The target is a bacterial MIP18 family-like domain-containing protein.

Target sequence: MVTRKEILDLLRTIHDPETDMNIVELCLVNDVQIRDGGATVIVDMGFQRKNPDCKACIPLAWYIQGKIIQKIERAVSRLPGVGTVEVLSN

Starting minibinder sequence: SSELFKTFEDFESVARDLFKKLEKENPKFSEEYFKLFIKEARKDPKKRKKMKKMMAEIIEDLEEEN

Computed backbone of the complex, before any changes:
């Protein structure tokens, strides 16, 4: 069965390109929920850092967040026992 | 005075190239959005600095995929 620690350790391998810090160190991960022994894993991301107050910046921020989401989905889905991966953008 | 113009022209060229690449997969990176993006960047140097960092981040990510 997958554990919260295994998921967090995996998330630490995903870096923010600008800072060379991982997304866990940047406090971008709000919560990790594991349902049905890993059949569903929910990763709640606090993308507040990537929601700038300028409207012209928003599509770029959304693109960057989308790439991080894809990396999370890809990495977590490879863990044994993980079924569906869902990433929330808060 | 001349350094600001050189910096912005470089910024615009990088943004244009990046938007062309992104538009292939993401139609919201349209010419209309590009013009808005450049207009806002020209008006506000602080926003331009943030936009430059965001573009650099995306460019780096695209290069890692290749």
């Amino acid at each position: 069965m997958v554990t919260r620690k295994e998921i967090l350790d995996l998330l630490r391998t995903i870096h923010d390109p600008e800072t060379d810090m991982n997304i866990v160190e940047l406090c971008l991960v709000n919560d990790v929920q594991i349902r049905d022994g890993g059949a569903t894993v929910i990763v709640d991301m606090g993308f507040q850092r990537k929601n700038p107050d300028c409207k012209a910046c928003i599509p770029l921020a959304w693109y960057i967040q989308g790439k991080i989401i894809q990396k999370i989905e890809r990495a977590v889905s490879r863990l044994p026992g993980v079924g569906t991966v869902e990433v929330l953008s808060n | 005075s001349s350094e600001l113009f050189k910096t912005f022209e470089d910024f615009e060229s990088v943004a244009r190239d990046l938007f062309k690449k992104l538009e292939k997969e993401n139609p919201k990176f349209s010419e209309e959005y590009f013009k808005l993006f450049i207009k806002e960047a020209r008006k506000d140097p602080k926003k331009r600095k943030k936009m430059k960092k965001m573009m650099a981040e995306i460019i780096e990510d695209l290069e890692e995929e290749n």

Nothing here has been measured in the lab; all structures and effects on binding are computed predictions.

## Mutant 1: E25I/N26S

In the starting binder, Glu25 of helix 1 has no steady partner, and the loop residue Asn26 rests against target Tyr63. The predicted effect is positive, and this mutant becomes the best design so far.

Ile25 only grazes target Tyr63, while Ser26 meets target Trp62. Binder Phe29 also gains Trp62, and binder Asp61 hydrogen-bonds to Tyr63. The benefit may come from a better fit around these aromatic rings, though neither mutation can be credited alone.

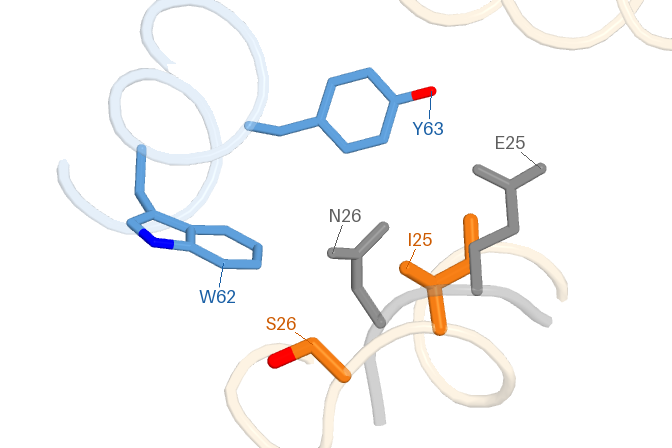
E25I/N26S beside target Trp62 and Tyr63, with old side chains in gray, new ones in orange and target residues in blue. Only one of the repeated predictions is pictured each time, with dashes for its possible hydrogen bonds; the description keeps to bonds found in a majority of the models.

## Mutant 2: K28E/F29D

In the binder's loop, Lys28 lies against target Trp62, and Phe29 covers target Pro59, Leu60 and Trp62. This mutant is a poorer predicted binder than the best design so far and is dropped.

Neither acidic residue holds a contact, and binder Tyr33 loses its hydrogen bond to the backbone of target Ala56. Carboxylates are costly to remove from water, so they probably suit this nonpolar patch badly.

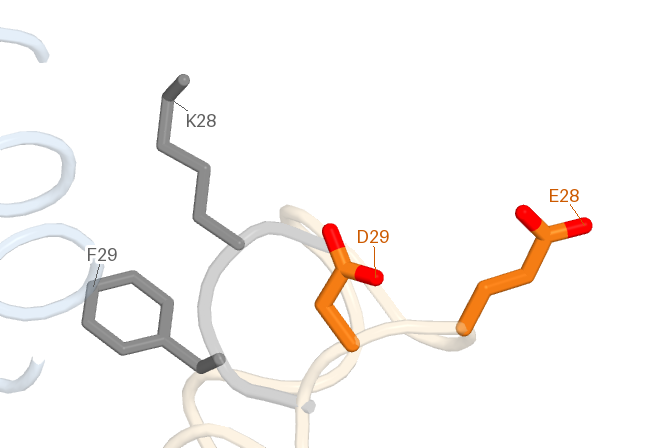
K28E/F29D with the old binder laid onto the new pose, where no target residue is near enough to draw.

## Mutant 3: K47E

Binder Lys47, in helix 3, touches target Cys54. Reversing its charge is predicted to be deleterious, so lysine stays.

Glu47 still touches Cys54, so the contacts do not explain the result. Repulsion from the nearby target Asp53 is one possibility.

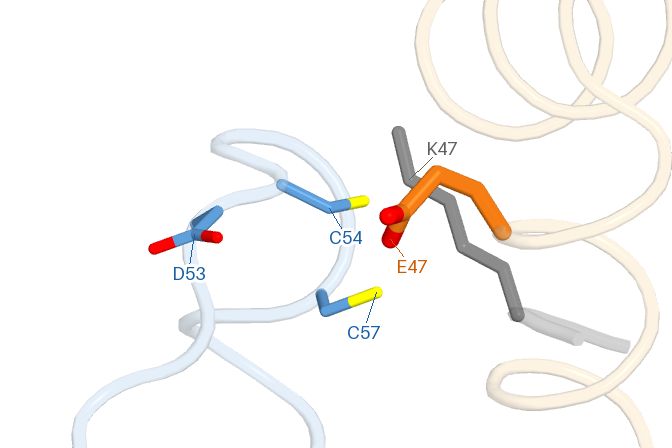
K47E with target Asp53, Cys54 and Cys57.

## Mutant 4: L36H/F37L

In binder helix 2, Leu36 brushes target Ala56 and Phe37 sits against target Leu60. The pair is predicted to be neutral and is not carried forward.

His36 meets Ala56 more fully, Leu37 keeps Leu60, and binder Met55 now reaches Leu60 too. A smaller nonpolar residue seems adequate at position 37, at least in this pairing.

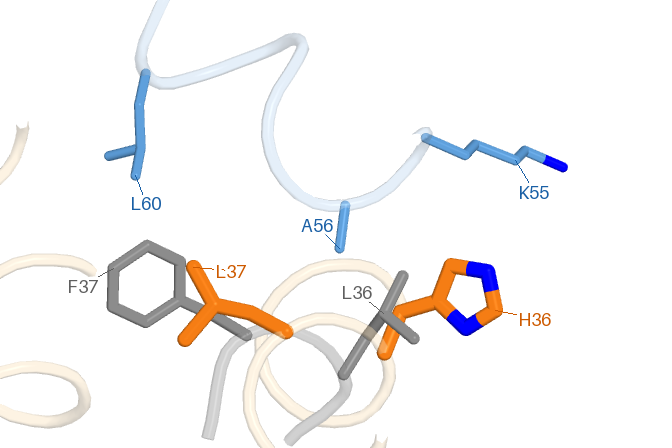
L36H/F37L with target Lys55, Ala56 and Leu60.

## Mutant 5: M54S/D61Q

In binder helix 3, Met54 nestles among target Cys57, Leu60, Ala61 and Ile64, while Asp61 hydrogen-bonds to target Tyr63 and forms a salt bridge with target Lys67. The predicted effect is strongly negative, and the mutant is discarded.

The binder can no longer be placed reliably, so its new contacts are unknown. Serine is probably too small and polar for methionine's site, and glutamine cannot form a salt bridge. Either loss could matter.

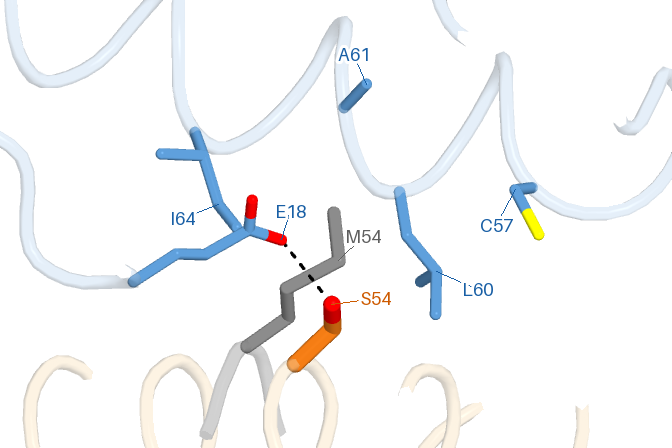
M54S with target Glu18, Cys57, Leu60, Ala61 and Ile64.

## Mutant 6: M54G/E65D

Binder Met54 is again replaced in its nonpolar site, this time along with Glu65, which pairs with target Lys67. The result is a far poorer predicted binder, and neither mutation is kept.

Again, no trustworthy binding arrangement emerges. Glycine removes the side chain and tends to destabilize helices, while aspartate keeps the charge but shortens its reach. The loss of Met54 is the likely common cause with mutant 5, though neither isolates it.

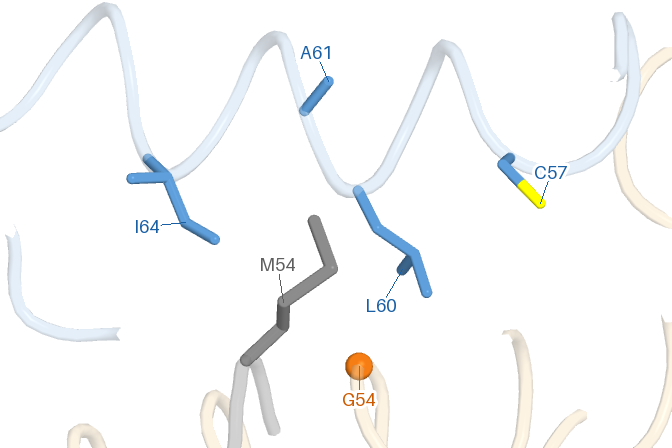
M54G with target Cys57, Leu60, Ala61 and Ile64.

## Mutant 7: F29W/K50V

Binder Phe29 contacts target Pro59, Leu60 and Trp62, and binder Lys50, in helix 3, forms a salt bridge with target Asp53. Together the mutations are predicted to be deleterious and are set aside.

Trp29 keeps Pro59 and Leu60, but both it and binder Lys28 lose Trp62. Val50 gives up the salt bridge and only skims target Cys57. The larger ring may unsettle the loop, and the missing charge may also cost something.

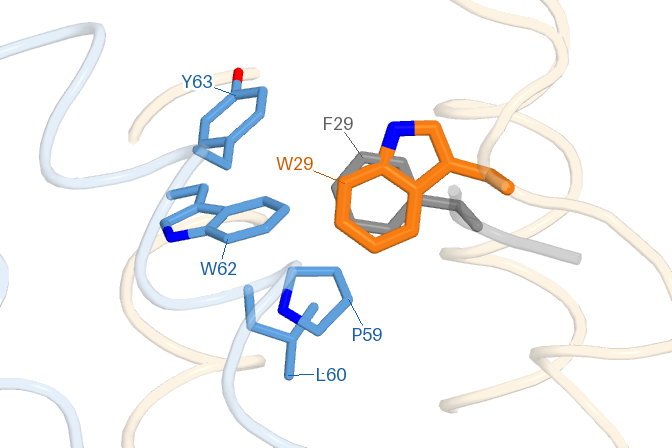
F29W with target Pro59, Leu60, Trp62 and Tyr63.

## Mutant 8: K28Y/E40L

Binder Lys28 leans on target Trp62, and Glu40, in binder helix 2, on target Ala56. The predicted effect is negative, leaving the best design so far unchanged.

Tyr28 still meets Trp62, but binder Ser26 and Phe29 lose it, and Leu40 makes only glancing contact with target Cys54 and Ala56. The tyrosine may displace its neighbors, although the share of each mutation is unknown.

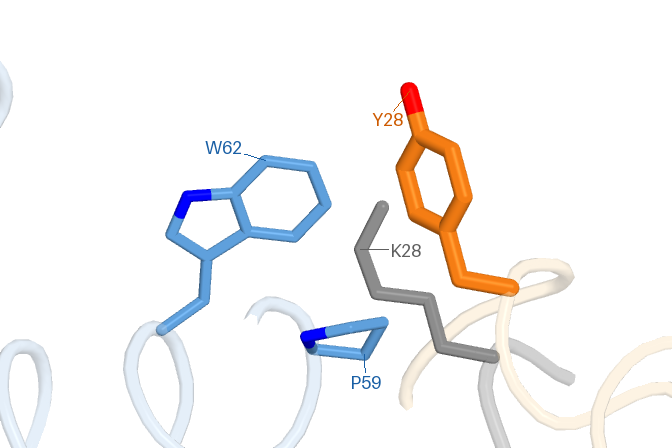
K28Y with target Pro59 and Trp62.

## Mutant 9: L36F/K50R

Binder Leu36 only just reaches target Ala56, and binder Lys50 pairs with target Asp53. This mutant is a better predicted binder and takes over as the best design so far.

Phe36 lies against target Lys55 and Ala56. Arg50 forms its salt bridge with target Glu18 instead, hydrogen-bonds to target Asn51 and touches target Cys57. Binder Lys53 also gains a hydrogen bond to the Glu18 backbone. The ring's broader surface and arginine's ability to engage several partners are both plausible contributors.

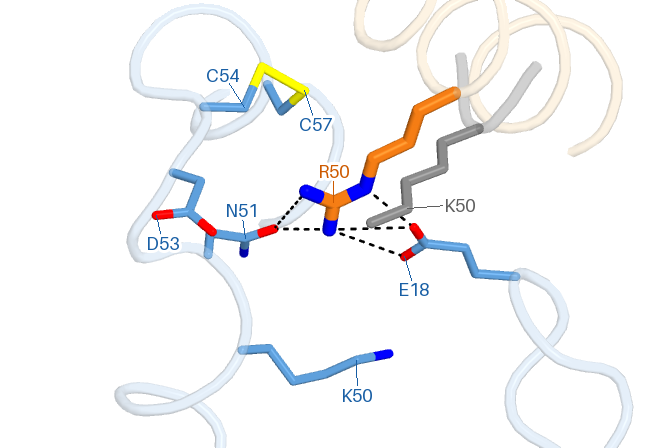
Binder mutation K50R with the target's Glu18, Lys50, Asn51, Asp53, Cys54 and Cys57.

## Mutant 10: F36M/M54L

Binder Phe36 covers target Lys55 and Ala56, and binder Met54 now touches target Glu18 as well as Cys57, Leu60, Ala61 and Ile64. The predicted effect is neutral, so Phe36 and Met54 remain.

Met36 keeps only Ala56, and Leu54 keeps Glu18, Cys57 and Leu60. That these losses cost so little suggests position 54 needs a sizable nonpolar side chain, but not necessarily methionine.

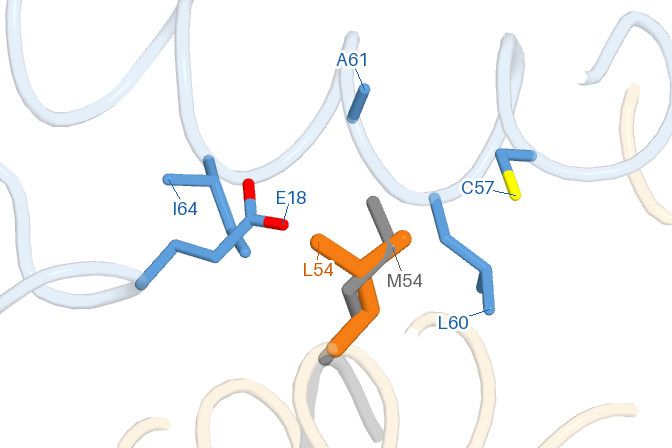
M54L with target Glu18, Cys57, Leu60, Ala61 and Ile64.

## Mutant 11: Y33L

Tyr33, in binder helix 2, spans target Ala56 and Pro59. Leucine here is predicted to be deleterious and is not adopted.

Leu33 reaches only Pro59. Binder Ser26 and Phe29 also lose target Trp62, and binder Arg50 loses target Cys57. Tyrosine probably helps seat the surrounding interface through its reach and its ability to hydrogen-bond.

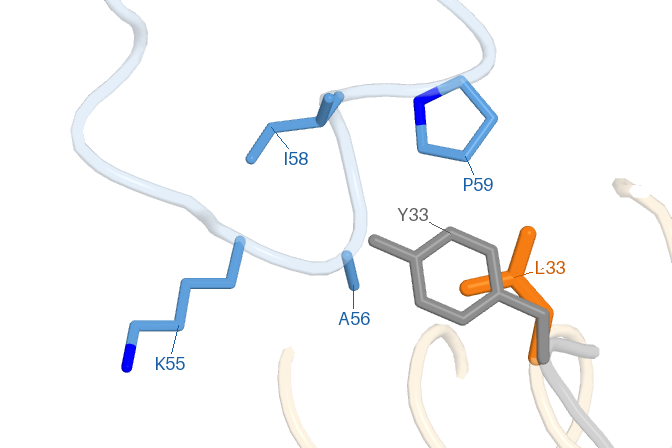
Y33L with target Lys55, Ala56, Ile58 and Pro59.

## Mutant 12: I58Y

Ile58, in binder helix 3, fits against target Leu60, Tyr63 and Ile64. With tyrosine there, the design is a poorer predicted binder, so isoleucine stays.

Tyr58 retains only Tyr63, while binder Phe29 loses Leu60 and binder Phe37 loses target Ala56. New contacts from binder helix 1 evidently do not compensate. The ring is likely too bulky for the space that isoleucine fills.

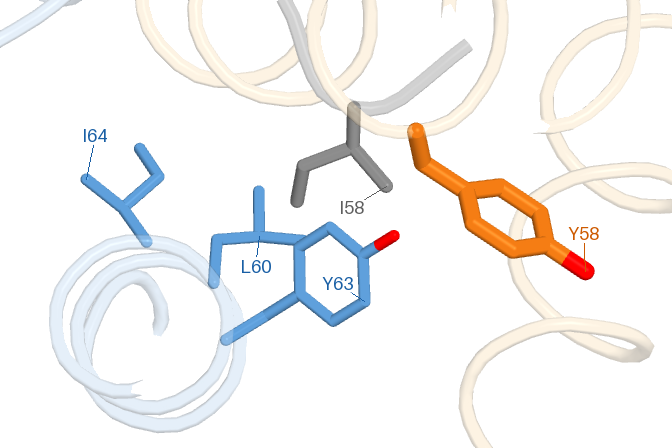
I58Y with target Leu60, Tyr63 and Ile64.

## Mutant 13: I25Y/I58F

Binder Ile25 lightly touches target Trp62 and Tyr63, while binder Ile58 sits among target Leu60, Tyr63 and Ile64. This pair is predicted to be strongly deleterious and is dropped.

The modelled complex is too uncertain to show contacts. Crowding by a ring at position 58 would agree with mutant 12, but Tyr25 may add to the damage.

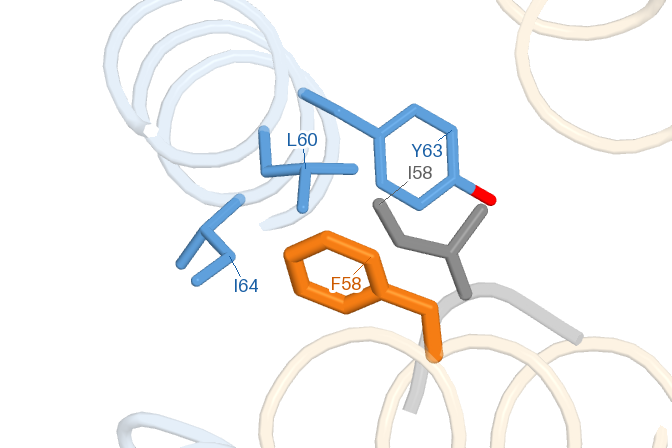
I58F with target Leu60, Tyr63 and Ile64.

## Mutant 14: L22I/M54R

Leu22, in binder helix 1, touches target Tyr63, and binder Met54 fills the site lined by target Glu18, Cys57, Leu60, Ala61 and Ile64. The predicted effect is strongly negative, and neither mutation goes forward.

The binder shifts on the target. Arg54 forms a salt bridge with Glu18 but otherwise keeps only Leu60. Ile22 adds target Pro59 and Leu60, while binder Phe29 loses both, along with target Trp62. A charge in this largely nonpolar site is the likelier cause, despite the new salt bridge.

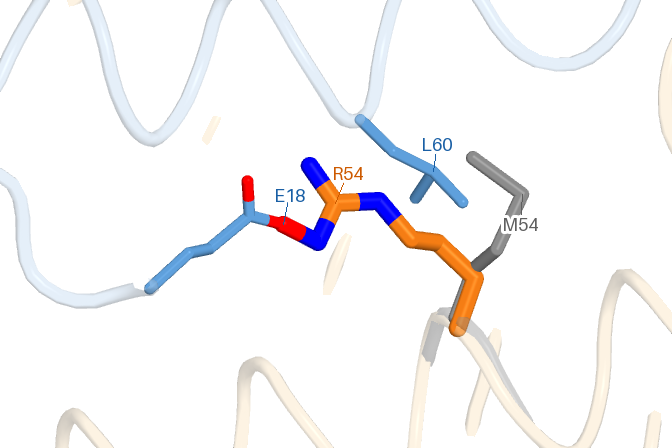
M54R with target Glu18 and Leu60, the old binder laid onto the new pose.

## Mutant 15: I25P

Ile25, at the end of binder helix 1, just grazes target Trp62 and Tyr63. The proline mutant is a poorer predicted binder and is set aside.

Pro25 makes no lasting contact, binder Ser26 and Phe29 lose Trp62, and binder Asp61 no longer rests against Tyr63. Proline restricts the backbone and lacks an amide hydrogen, so it may distort the turn into the loop.

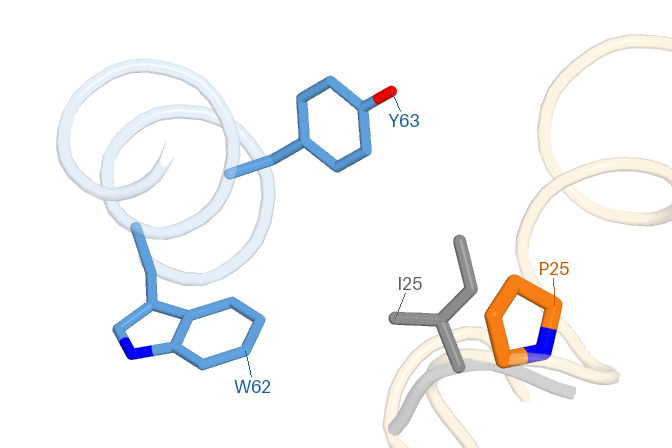
I25P with target Trp62 and Tyr63.

## Mutant 16: E57I

Glu57, in binder helix 3, touches target Pro17. This mutation is predicted to be strongly beneficial, making the mutant the best design so far.

Ile57 keeps Pro17 and adds target Glu18 and Ile64, bridging a target loop and helix. It probably extends the nonpolar surface formed by binder Met54 and Ile58. It also removes a negative charge that lies near target Asp16 in the starting design, which may relieve repulsion.

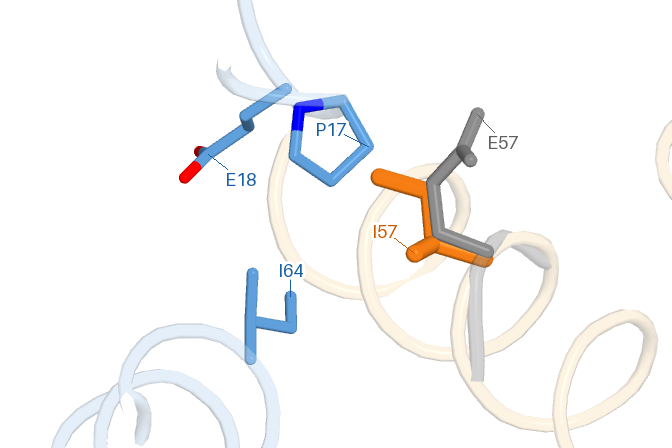
E57I with target Pro17, Glu18 and Ile64.

## Mutant 17: K28M/E65Q

Binder Lys28 rests on target Trp62, and binder Glu65 forms a salt bridge with target Lys67. The predicted effect is neutral, and the pair is not retained.

Met28 touches target Pro59 as well as Trp62, while Gln65 trades the salt bridge for a hydrogen bond to target Tyr63. Both changes may be tolerated, or their effects may cancel.

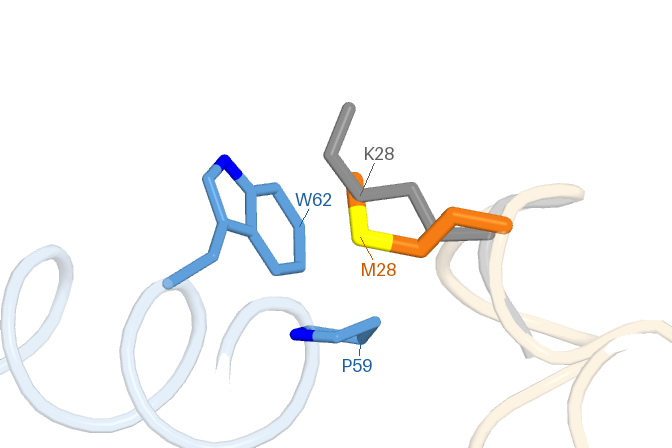
K28M with target Pro59 and Trp62.

## The final design

The best design overall is mutant 16, which carries E25I/N26S/L36F/K50R/E57I. It is a far better predicted binder than the starting design, and its interface is modelled with confidence.

Final sequence: SSELFKTFEDFESVARDLFKKLEKISPKFSEEYFKFFIKEARKDPKKRKRMKKMMAIIIEDLEEEN

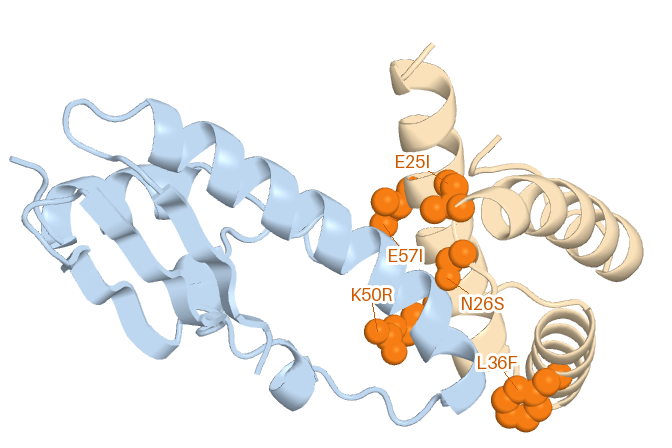
The whole final complex, with the target in pale blue, the binder in pale orange and side chains that differ from the start as orange spheres.

## What this target wants from a binder

The predictions favor a nonpolar, aliphatic core on binder helix 3, facing target Pro17, Cys57, Leu60, Ala61, Tyr63 and Ile64. That means methionine or perhaps leucine at position 54, and isoleucine at 57 and 58. Ile57 has the clearest support, since it gives a large predicted gain by itself.

Beside this core, they favor binder Phe29 and Tyr33 over the target surface formed by Ala56, Pro59, Leu60 and Trp62, with binder Ile25 and Ser26 leading into a loop that stays against Trp62. Binder positions 36 and 37 appear more tolerant, and 28 seems to accept lysine or methionine.

At the edges, the favored design is positive at binder positions 47, 50 and 53, near the acidic target loops containing Glu18 and Asp53. Binder Asp61 and Glu65 pair with target Lys67, although the charge at 65 may be dispensable.

The predictions argue against glutamate at binder position 47, leucine at 33, proline at 25 and aromatic rings at 58. On the less direct evidence of paired mutations, they also disfavor small or charged residues at 54, acidic residues at 28 and 29, and bulkier rings in that loop.